# Designing a minibinder against a bacterial SGNH hydrolase-type esterase domain-containing protein

Target sequence: MKHLFIAALCLAGFMQVVAQEPLKDWANFGRYKEANAAVQQPVKAVFMGNSITDGWPSADPDFFTKNGYVGRGIGGQVSAQMLMRFRQDVINLKPQAVVILAGTNDLAHNDYAVTPEQTFDNVVSMVQLAQANGIKVILCSTLPAYQFGWRPELKPAEDIKAFNKKVKAYADAHDILYVDYHSAMKDERDGLPEKYSKDGVHPTLEGYKVMEKLVQEALQKVVK

Starting binder: MKLTKEERKHYIKNYKDLKKKYKEALKEYKKNPDSDKKDLVISLMLDMKNAVFMMGQVLKGLE

The two are predicted to dock like this:
């Protein structure tokens, strides 16, 4: 009940904010300003991402609070918006590691000017910013999706696989840990099965539990 | 970039369809709650967040 009540209130405020606020604060620097001031050290990992990361602390708060993990996802965001706020929402929190999950909204064309290559360049820029500040990086595959509910005309499965191939090749070439959610979670359509997502994009708790096992294995290698 | 007339109609229709699905899912959850219904409501709300972002682009393109 609390999650649905909070989600309903967020939707109403989101409708008003998005219709007016994107013209003023495109990267939404305001979203985590107060939460960042309240963060207590040590921070073992920051999870940077979009709605999939945004919803994760609400779906399984114990995974974050018990491990010293901090979620900094913002629904709807493309990699360029993540890059713009990366210092405020990752670097300034002084985490031991950053977990980067980006690509879904870029491939959905939430920003019409962005290409898959430009999306990949934004991911590389975030990696380099983290490394330059002594932050360990974990790169994640974009989750499988057969369709996007807000862009049902798109057929994203092959584009996601192609994008993930670029990210994996980069991670391997630079000795960066790669967490392959896509291979672990896909069905025969190269989408999310119903047990992992009711809309084909956003994980259920069962889907998040698969992601948690995989990312925790990687984080244990780089955080103390 | 300006959206075509067809693209604008498409995004508006997608938002209306998602809103209808959300209302139906919320109604069913309130009637007989379970974890699958809760996950669907939350997922549809997140889809609507993405759709509202696209609606902002539609309004901007209309100028």
């Amino acid at each position: 009940m609390k999650h649905l009540f909070i989600a309903a209130l967020c939707l109403a405020g989101f409708m008003q904010v998005v219709a007016q606020e994107p013209l003023k604060d495109w990267a939404n620097f305001g979203r985590y300003k107060e939460a960042n001031a309240a963060v207590q050290q040590p921070v073992k990992a920051v999870f940077m991402g979009n709605s999939i990361t945004d919803g994760w602390p609400s779906a399984d708060p114990d995974f974050f609070t018990k491990n010293g993990y901090v979620g900094r996802g913002i629904g709807g965001q493309v990699s360029a918006q993540m890059l713009m706020r990366f210092r405020q929402d990752v670097i300034n929190l002084k985490p031991q590691a950053v977990v980067i999950l980006a690509g879904t909204n870029d491939l959905a064309h939430n920003d019409y000017a962005v290409t898959p290559e430009q999306t990949f360049d934004n991911v590389v820029s975030m990696v380099q910013l983290a490394q330059a500040n002594g932050i360990k990086v974990i790169l994640c595959s974009t989750l499988p999706a057969y369709q996007f509910g807000w862009r049902p005309e798109l057929k994203p499965a092959e584009d996601i696989k192609a994008f993930n191939k670029k990210v994996k090749a980069y991670a391997d070439a630079h000795d960066i840990l790669y967490v392959d959610y896509h291979s672990a979670m896909k069905d025969e359509r190269d989408g999310l099965p119903e047990k992992y997502s009711k809309d084909g994009v956003h994980p259920t708790l069962e889907g998040y539990k698969v992601m948690e096992k995989l990312v925790q294995e990687a984080l244990q290698k780089v955080v103390k | 970039m300006k959206l075509t007339k067809e693209e604008r109609k498409h995004y508006i229709k997608n938002y209306k369809d998602l809103k209808k699905k959300y209302k139906e899912a919320l109604k069913e959850y309130k009637k007989n709650p379970d974890s699958d219904k809760k996950d669907l409501v939350i997922s549809l709300m997140l889809d609507m967040k993405n759709a509202v972002f696209m609606m902002g682009q539609v309004l901007k393109g209309l100028e």

All structures and binding outcomes here are computed predictions, with no affinity measurements behind them.

## Step 1: position 46

The first replacement is L to Y at position 46, in the binder's second helix. The starting design has no reliable placement, so L46 has no known partners.

The variant ranks far higher and becomes the incumbent. Y46 lies against target S51, D54, G55, G75 and H202 and hydrogen-bonds to the G55 backbone. A broad ring with a polar tip probably anchors the helix on this glycine-rich, polar patch.

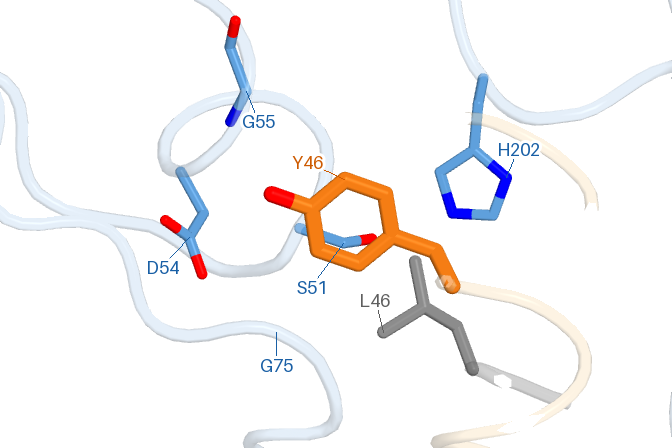
L to Y at position 46 near target S51, D54, G55 and H202, with the old side chain gray, the new one orange and target residues blue. In every panel, a dashed line is a polar contact in that particular model; the discussion ignores those that don't recur across predictions.

## Step 2: position 54

Further along that helix comes M to F at position 54. The methionine grazes target H109, Y112, W150 and R151.

The ranking hardly moves, and the incumbent stays. F54 rests on target R151, and binder Q57 gains a hydrogen bond to the target's Y112 backbone, without evident benefit.

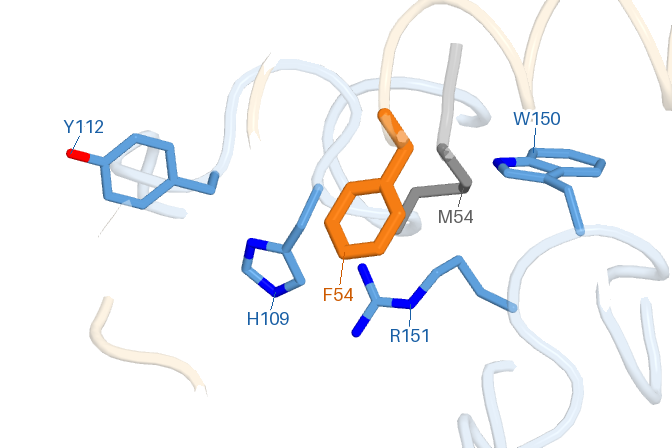
M to F at position 54, with target H109, Y112, W150 and R151.

## Step 3: position 53

This step makes F to A at position 53, where the ring only brushes target N110.

Predicted binding is about the same, so F53 remains. The binder repositions and alanine meets target N110, suggesting that the ring contributes little.

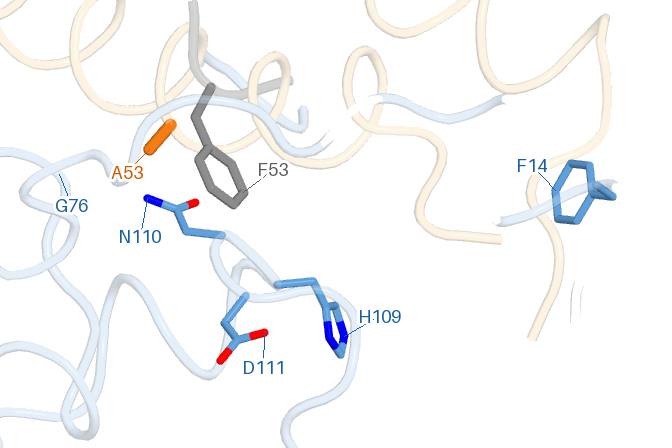
F to A at position 53, with target G76, H109 and N110.

## Step 4: positions 43, 54 and 57

Three replacements come together: S to A at position 43, M to F at position 54 and Q to N at position 57. S43 touches target D199 and H202, M54 has its light contacts, and Q57 leans on target Y112.

This design ranks higher, and all three carry forward. In an altered pose, A43 keeps the same partners, F54 meets target R151, and N57 hydrogen-bonds to the target's N110 backbone. Binder H10 loses its bond to target E153. F54 alone was neutral, so the gain probably needs at least one of the other replacements.

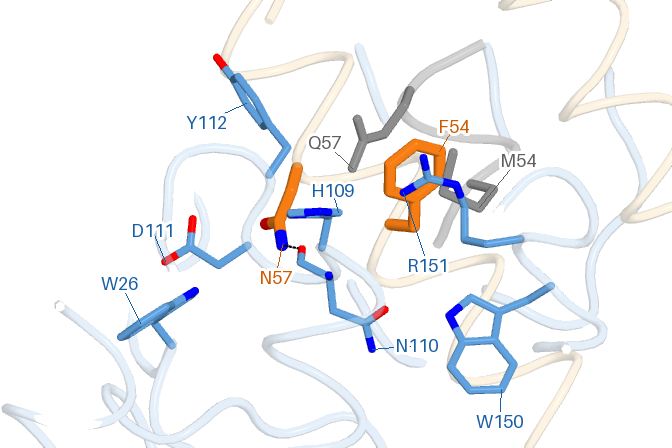
M to F at position 54 and Q to N at position 57, with target N110, Y112 and R151.

## Step 5: position 50

Next is N to W at position 50, midway along the second helix. N50 hydrogen-bonds to target N110 and sits against W150.

The variant is predicted to bind far worse and is dropped. W50 touches target G75, G76 and W150, but the N110 bond is gone. The binder moves, separating its L18 from target W150 and its Y46 from target D54 and the G55 backbone. The indole seems too large for the site.

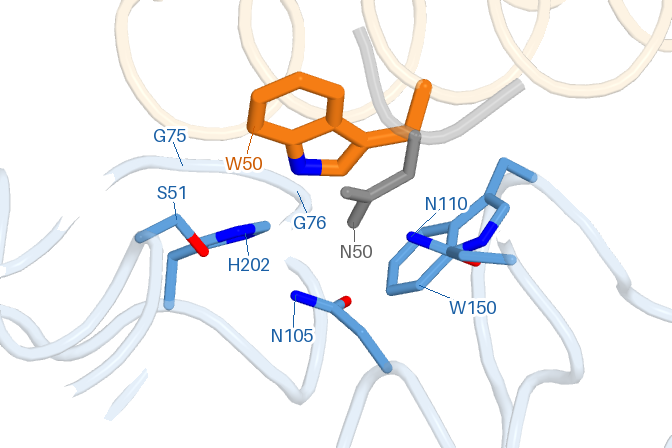
N to W at position 50, with target G75, G76, N110 and W150.

## Step 6: position 18

In the first helix, the replacement is L to H at position 18. Leucine contacts target G149 and W150.

It ranks lower, and leucine stays. H18 retains only G149, while a changed pose brings binder F53 against target Q81 and N110. Polar histidine is probably a poorer partner for the W150 ring.

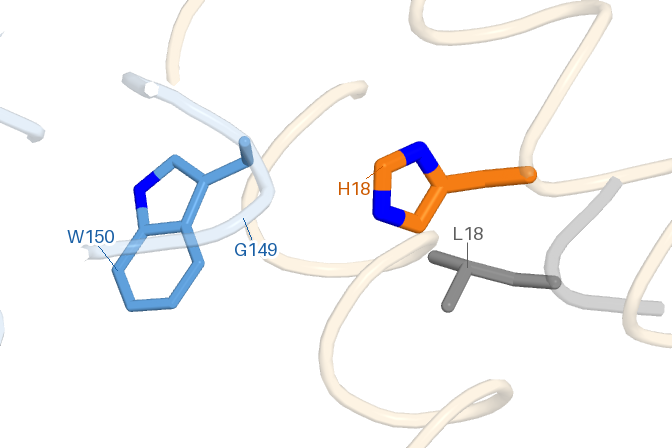
L to H at position 18, with target G149 and W150.

## Step 7: position 50

This step tries N to Y at position 50, replacing the amide that bonds to target N110 beside W150.

The design ranks far below the incumbent. Y50 hydrogen-bonds to target S51 and the G76 backbone and touches G75, W150 and H202. Yet the N110 bond disappears, and binder L18 and Y46 suffer the same losses as with tryptophan. New contacts apparently cannot make up for displacing the binder.

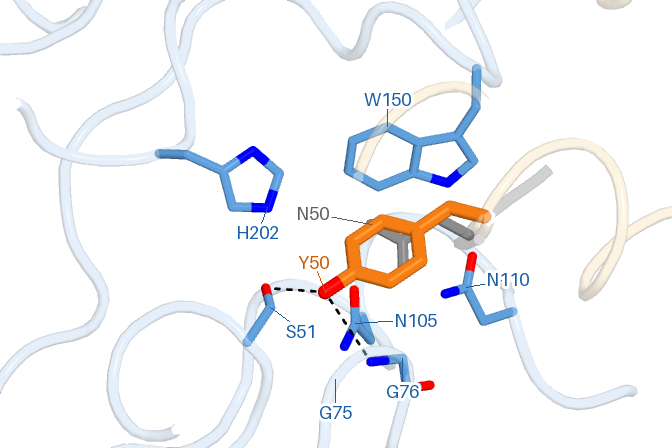
N to Y at position 50, with target S51, G76, N110 and W150.

## Step 8: position 51

The replacement is A to G at position 51, whose methyl group just reaches target W150.

The ranking is essentially level, and alanine is retained. Glycine also grazes W150, though the binder moves and its K49 leaves target G75 and R31. The methyl appears dispensable.

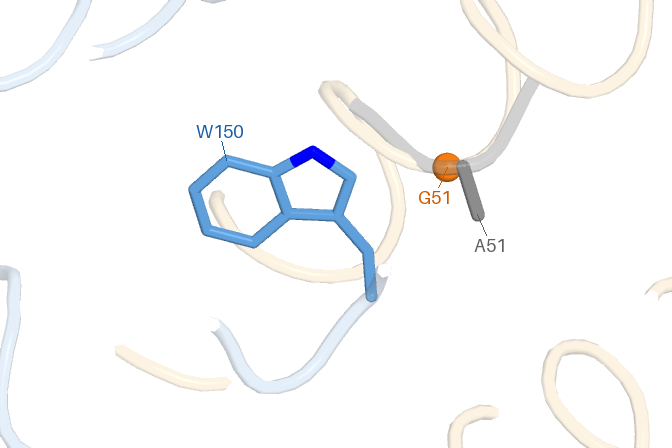
A to G at position 51, with target W150.

## Step 9: positions 53 and 61

F to I at position 53 is paired with G to Q at position 61, near the C-terminus. F53 now rests on target G76, and G61 has no lasting contact.

The pair is predicted to bind better and enters the incumbent. I53 touches target G76 and N110, and Q61 reaches Y112. Binder K49 gains a hydrogen bond to the target's G75 backbone and no longer sits near the positive R31, although binder Y46 loses some contact with target G55. A compact hydrophobe may fit better at 53, but either replacement could be responsible.

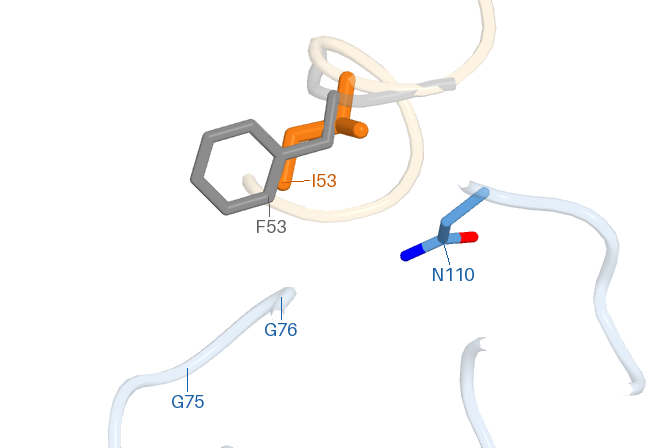
F to I at position 53, with target G75, G76 and N110.

## Step 10: positions 1, 46 and 49

The replacements are M to L at position 1, Y to N at position 46 and K to Y at position 49. M1 touches target Y112, Y46 spans S51, D54, G75 and H202, and K49 bonds to the G75 backbone.

The result ranks lower and is discarded. L1 keeps its partner, but N46 reaches only target H202, which binder A43 leaves. Y49 covers target G75 and G76 without the hydrogen bond. Given step 1, losing Y46 is the likeliest cause, though it is not isolated here.

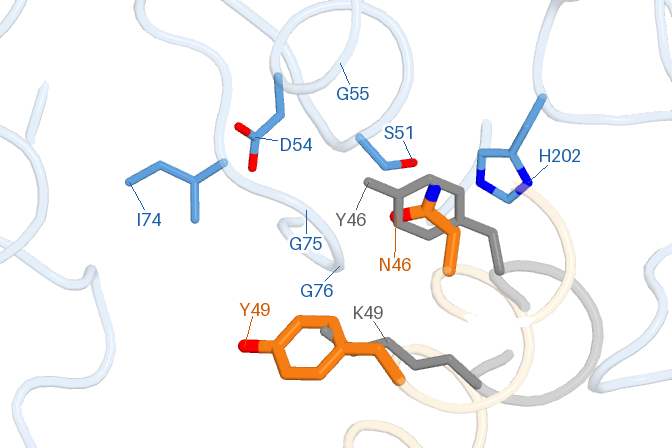
Y to N at position 46 and K to Y at position 49, with target S51, D54, G75 and H202.

## Step 11: positions 11, 49 and 53

This step combines Y to V at position 11, K to F at position 49 and I to T at position 53. From the first helix, Y11 hydrogen-bonds to target R151 and E153. K49 holds the target's G75 backbone, and I53 touches G76 and N110.

Predicted binding is worse, leaving the incumbent in place. V11 loses contact, F49 lies against target F14, G75 and G76, and T53 only skims G76. As the binder moves, its N50 trades target N110 for the G76 backbone. The lost hydrogen bonds plausibly outweigh the new packing.

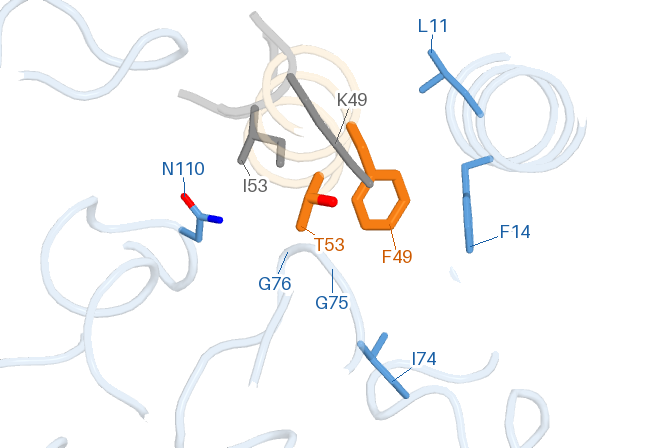
K to F at position 49 and I to T at position 53, with target F14, G75, G76 and N110.

## Step 12: positions 35 and 45

S to Q at position 35 accompanies M to K at position 45, both in the second helix. Neither old residue consistently touches the target.

The variant ranks higher and takes over as incumbent. Q35 reaches target L205, and binder D39 gains a bond to that residue's backbone. Binder Y46 regains target G55, while A43 leaves H202. The longer glutamine may secure the start of the helix, but K45, despite making no contact, could help indirectly.

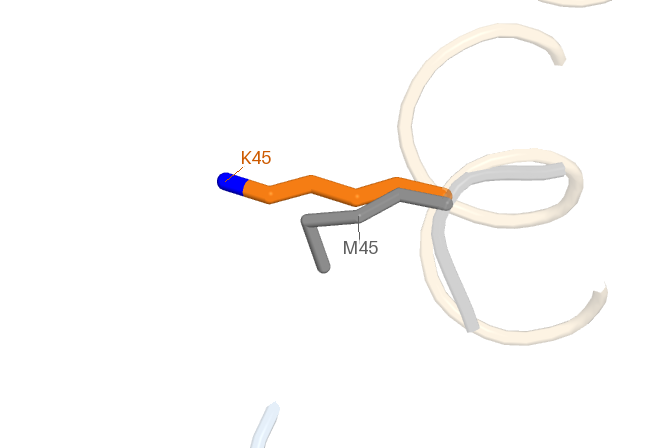
M to K at position 45, with no target residue close enough to draw.

## Step 13: positions 34 and 48

Here the replacements are D to S at position 34, in a loop, and M to V at position 48, in the second helix. Both old residues lack persistent target contacts.

The ranking is much the same, and neither is kept. The new residues also stay off the target, which probably explains the indifference.

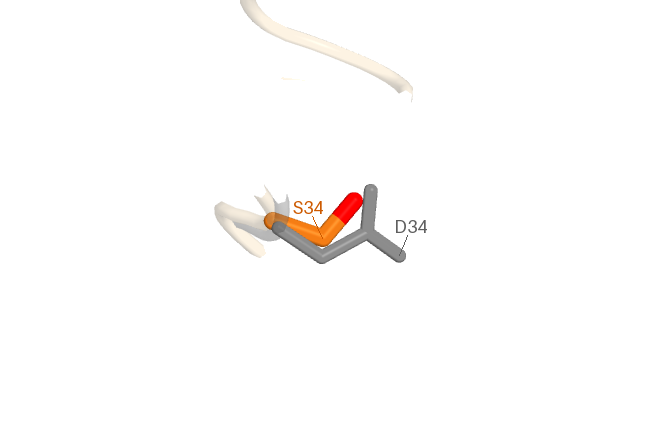
D to S at position 34, with no target residue near enough to show.

## Step 14: positions 49, 50 and 53

This step makes K to M at position 49, N to D at position 50 and I to T at position 53. K49 bonds to the target's G75 backbone, N50 bonds to N110, and I53 contacts G76 and N110.

The trio ranks lower and is rejected. Both hydrogen bonds vanish: M49 and T53 make only faint contacts, and D50 keeps just target W150. Binder N14 also leaves target P152. A loosened interface center is the likely cost, despite small gains elsewhere.

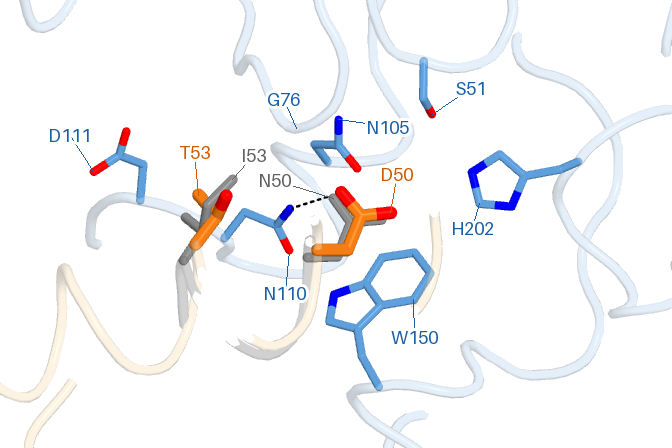
N to D at position 50 and I to T at position 53, with target G76, N110 and W150.

## Step 15: positions 3 and 58

L to I at position 3, in the N-terminal loop, joins V to L at position 58, late in the second helix. Neither old residue holds a target contact.

Predicted binding is about unchanged, as is the incumbent. I3 brushes target Y112, and L58 stays clear. Binder Y11 loses target R151, suggesting that this contact is not essential.

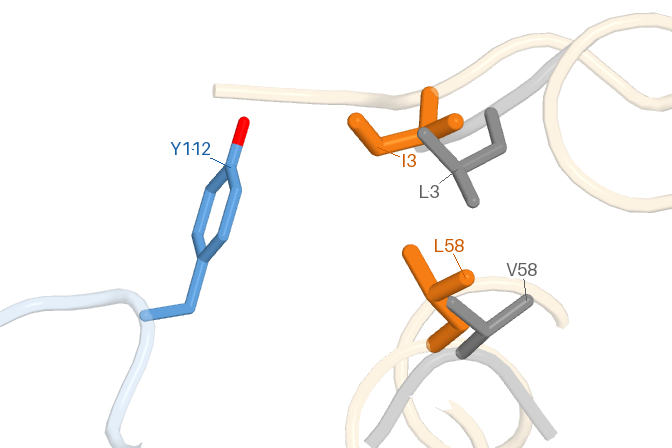
V to L at position 58 and L to I at position 3, with target Y112.

## Step 16: positions 50 and 53

N to D at position 50 comes with I to F at position 53. N50 engages target N110 and W150, while I53 meets G76 and N110.

This variant is predicted to bind worse and is set aside. D50 keeps both partners, hydrogen bond included, and F53 exchanges target G76 for Q81. Binder Y46 gains a bond to target D54, but K49 loses its G75 backbone bond and N14 leaves target P152. The added charge, the returning ring or both may be to blame.

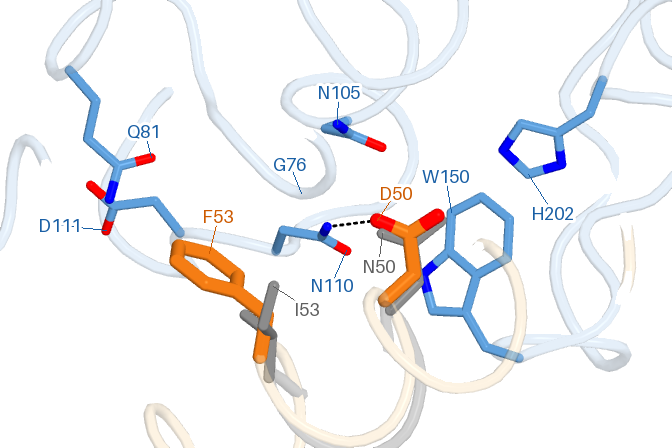
N to D at position 50 and I to F at position 53, with target G76, Q81, N110 and W150.

## Step 17: positions 36 and 47

Two second-helix acids change: D to S at position 36 and D to L at position 47. D36 forms a salt bridge with target K198, and D47 touches the similarly negative target D199.

The design ranks far lower and is not kept. It cannot be placed reliably, so its contacts are unknown. Losing the salt bridge may matter, as may putting leucine against a charged surface, but the effects cannot be separated.

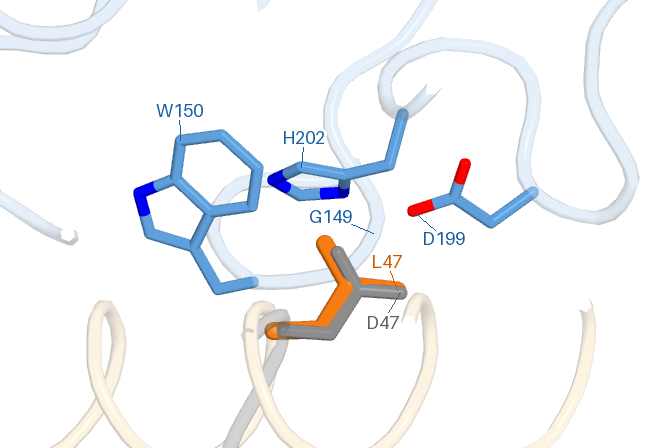
D to L at position 47, with the variant laid onto the earlier pose beside target W150, D199 and H202.

## Step 18: positions 17 and 58

D to K at position 17, in the first helix, is paired with V to L at position 58. Neither old side chain stays in touch with the target.

The variant ranks about level, and the incumbent stands. K17 makes no contact, while L58 reaches target Y112. Binder A43 regains target H202, and binder K60 moves away from the positive target K24, without apparent reward.

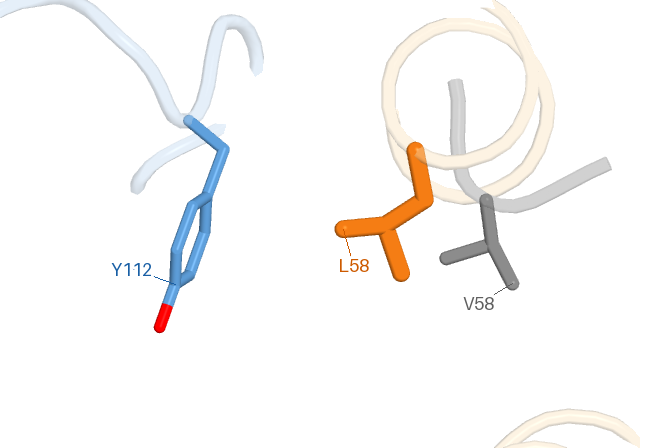
V to L at position 58, with the old binder laid onto the new pose beside target Y112.

## The final design and what the target favors

The best design comes from step 12 and includes the replacements from steps 1, 4 and 9. It ranks far higher than the start, with a confidently predicted interface.

Final binder: MKLTKEERKHYIKNYKDLKKKYKEALKEYKKNPDQDKKDLVIALKYDMKNAVIFMGNVLKQLE

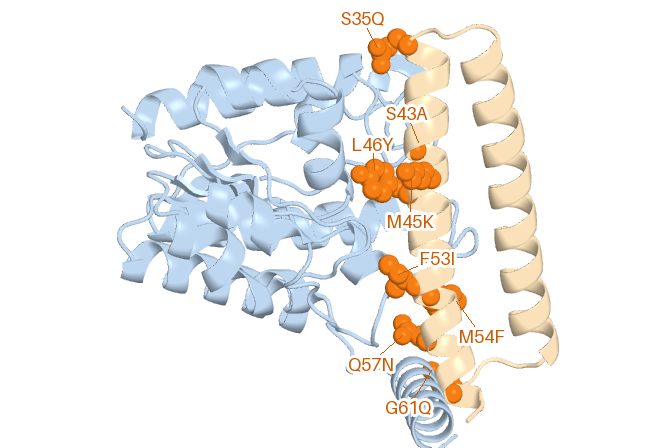
The whole final complex, with the target pale blue, the binder pale orange and side chains that differ from the start as orange spheres.

The predictions most clearly favor tyrosine at binder position 46, against target S51, D54, G55, G75 and H202. They also favor a small, neutral amide at 50, between target N110 and W150, and hydrophobic leucine at 18, against W150.

Support from combined replacements is less direct. It favors binder K49 and N57 for bonding to the target's G75 and N110 backbones, compact I53 by target G76, and Y11 beside target R151 and E153. Early in the second helix, it favors Q35 against target L205 and D36 opposite target K198. Binder D47 belongs with these despite its like-charged neighbor, since the design lacking both acids loses its placement.

The predictions argue against large aromatics at 50, histidine at 18, and combinations that strip away the central hydrogen bonds. Extra contacts alone are no assurance of better predicted binding, especially when they displace Y46 and L18.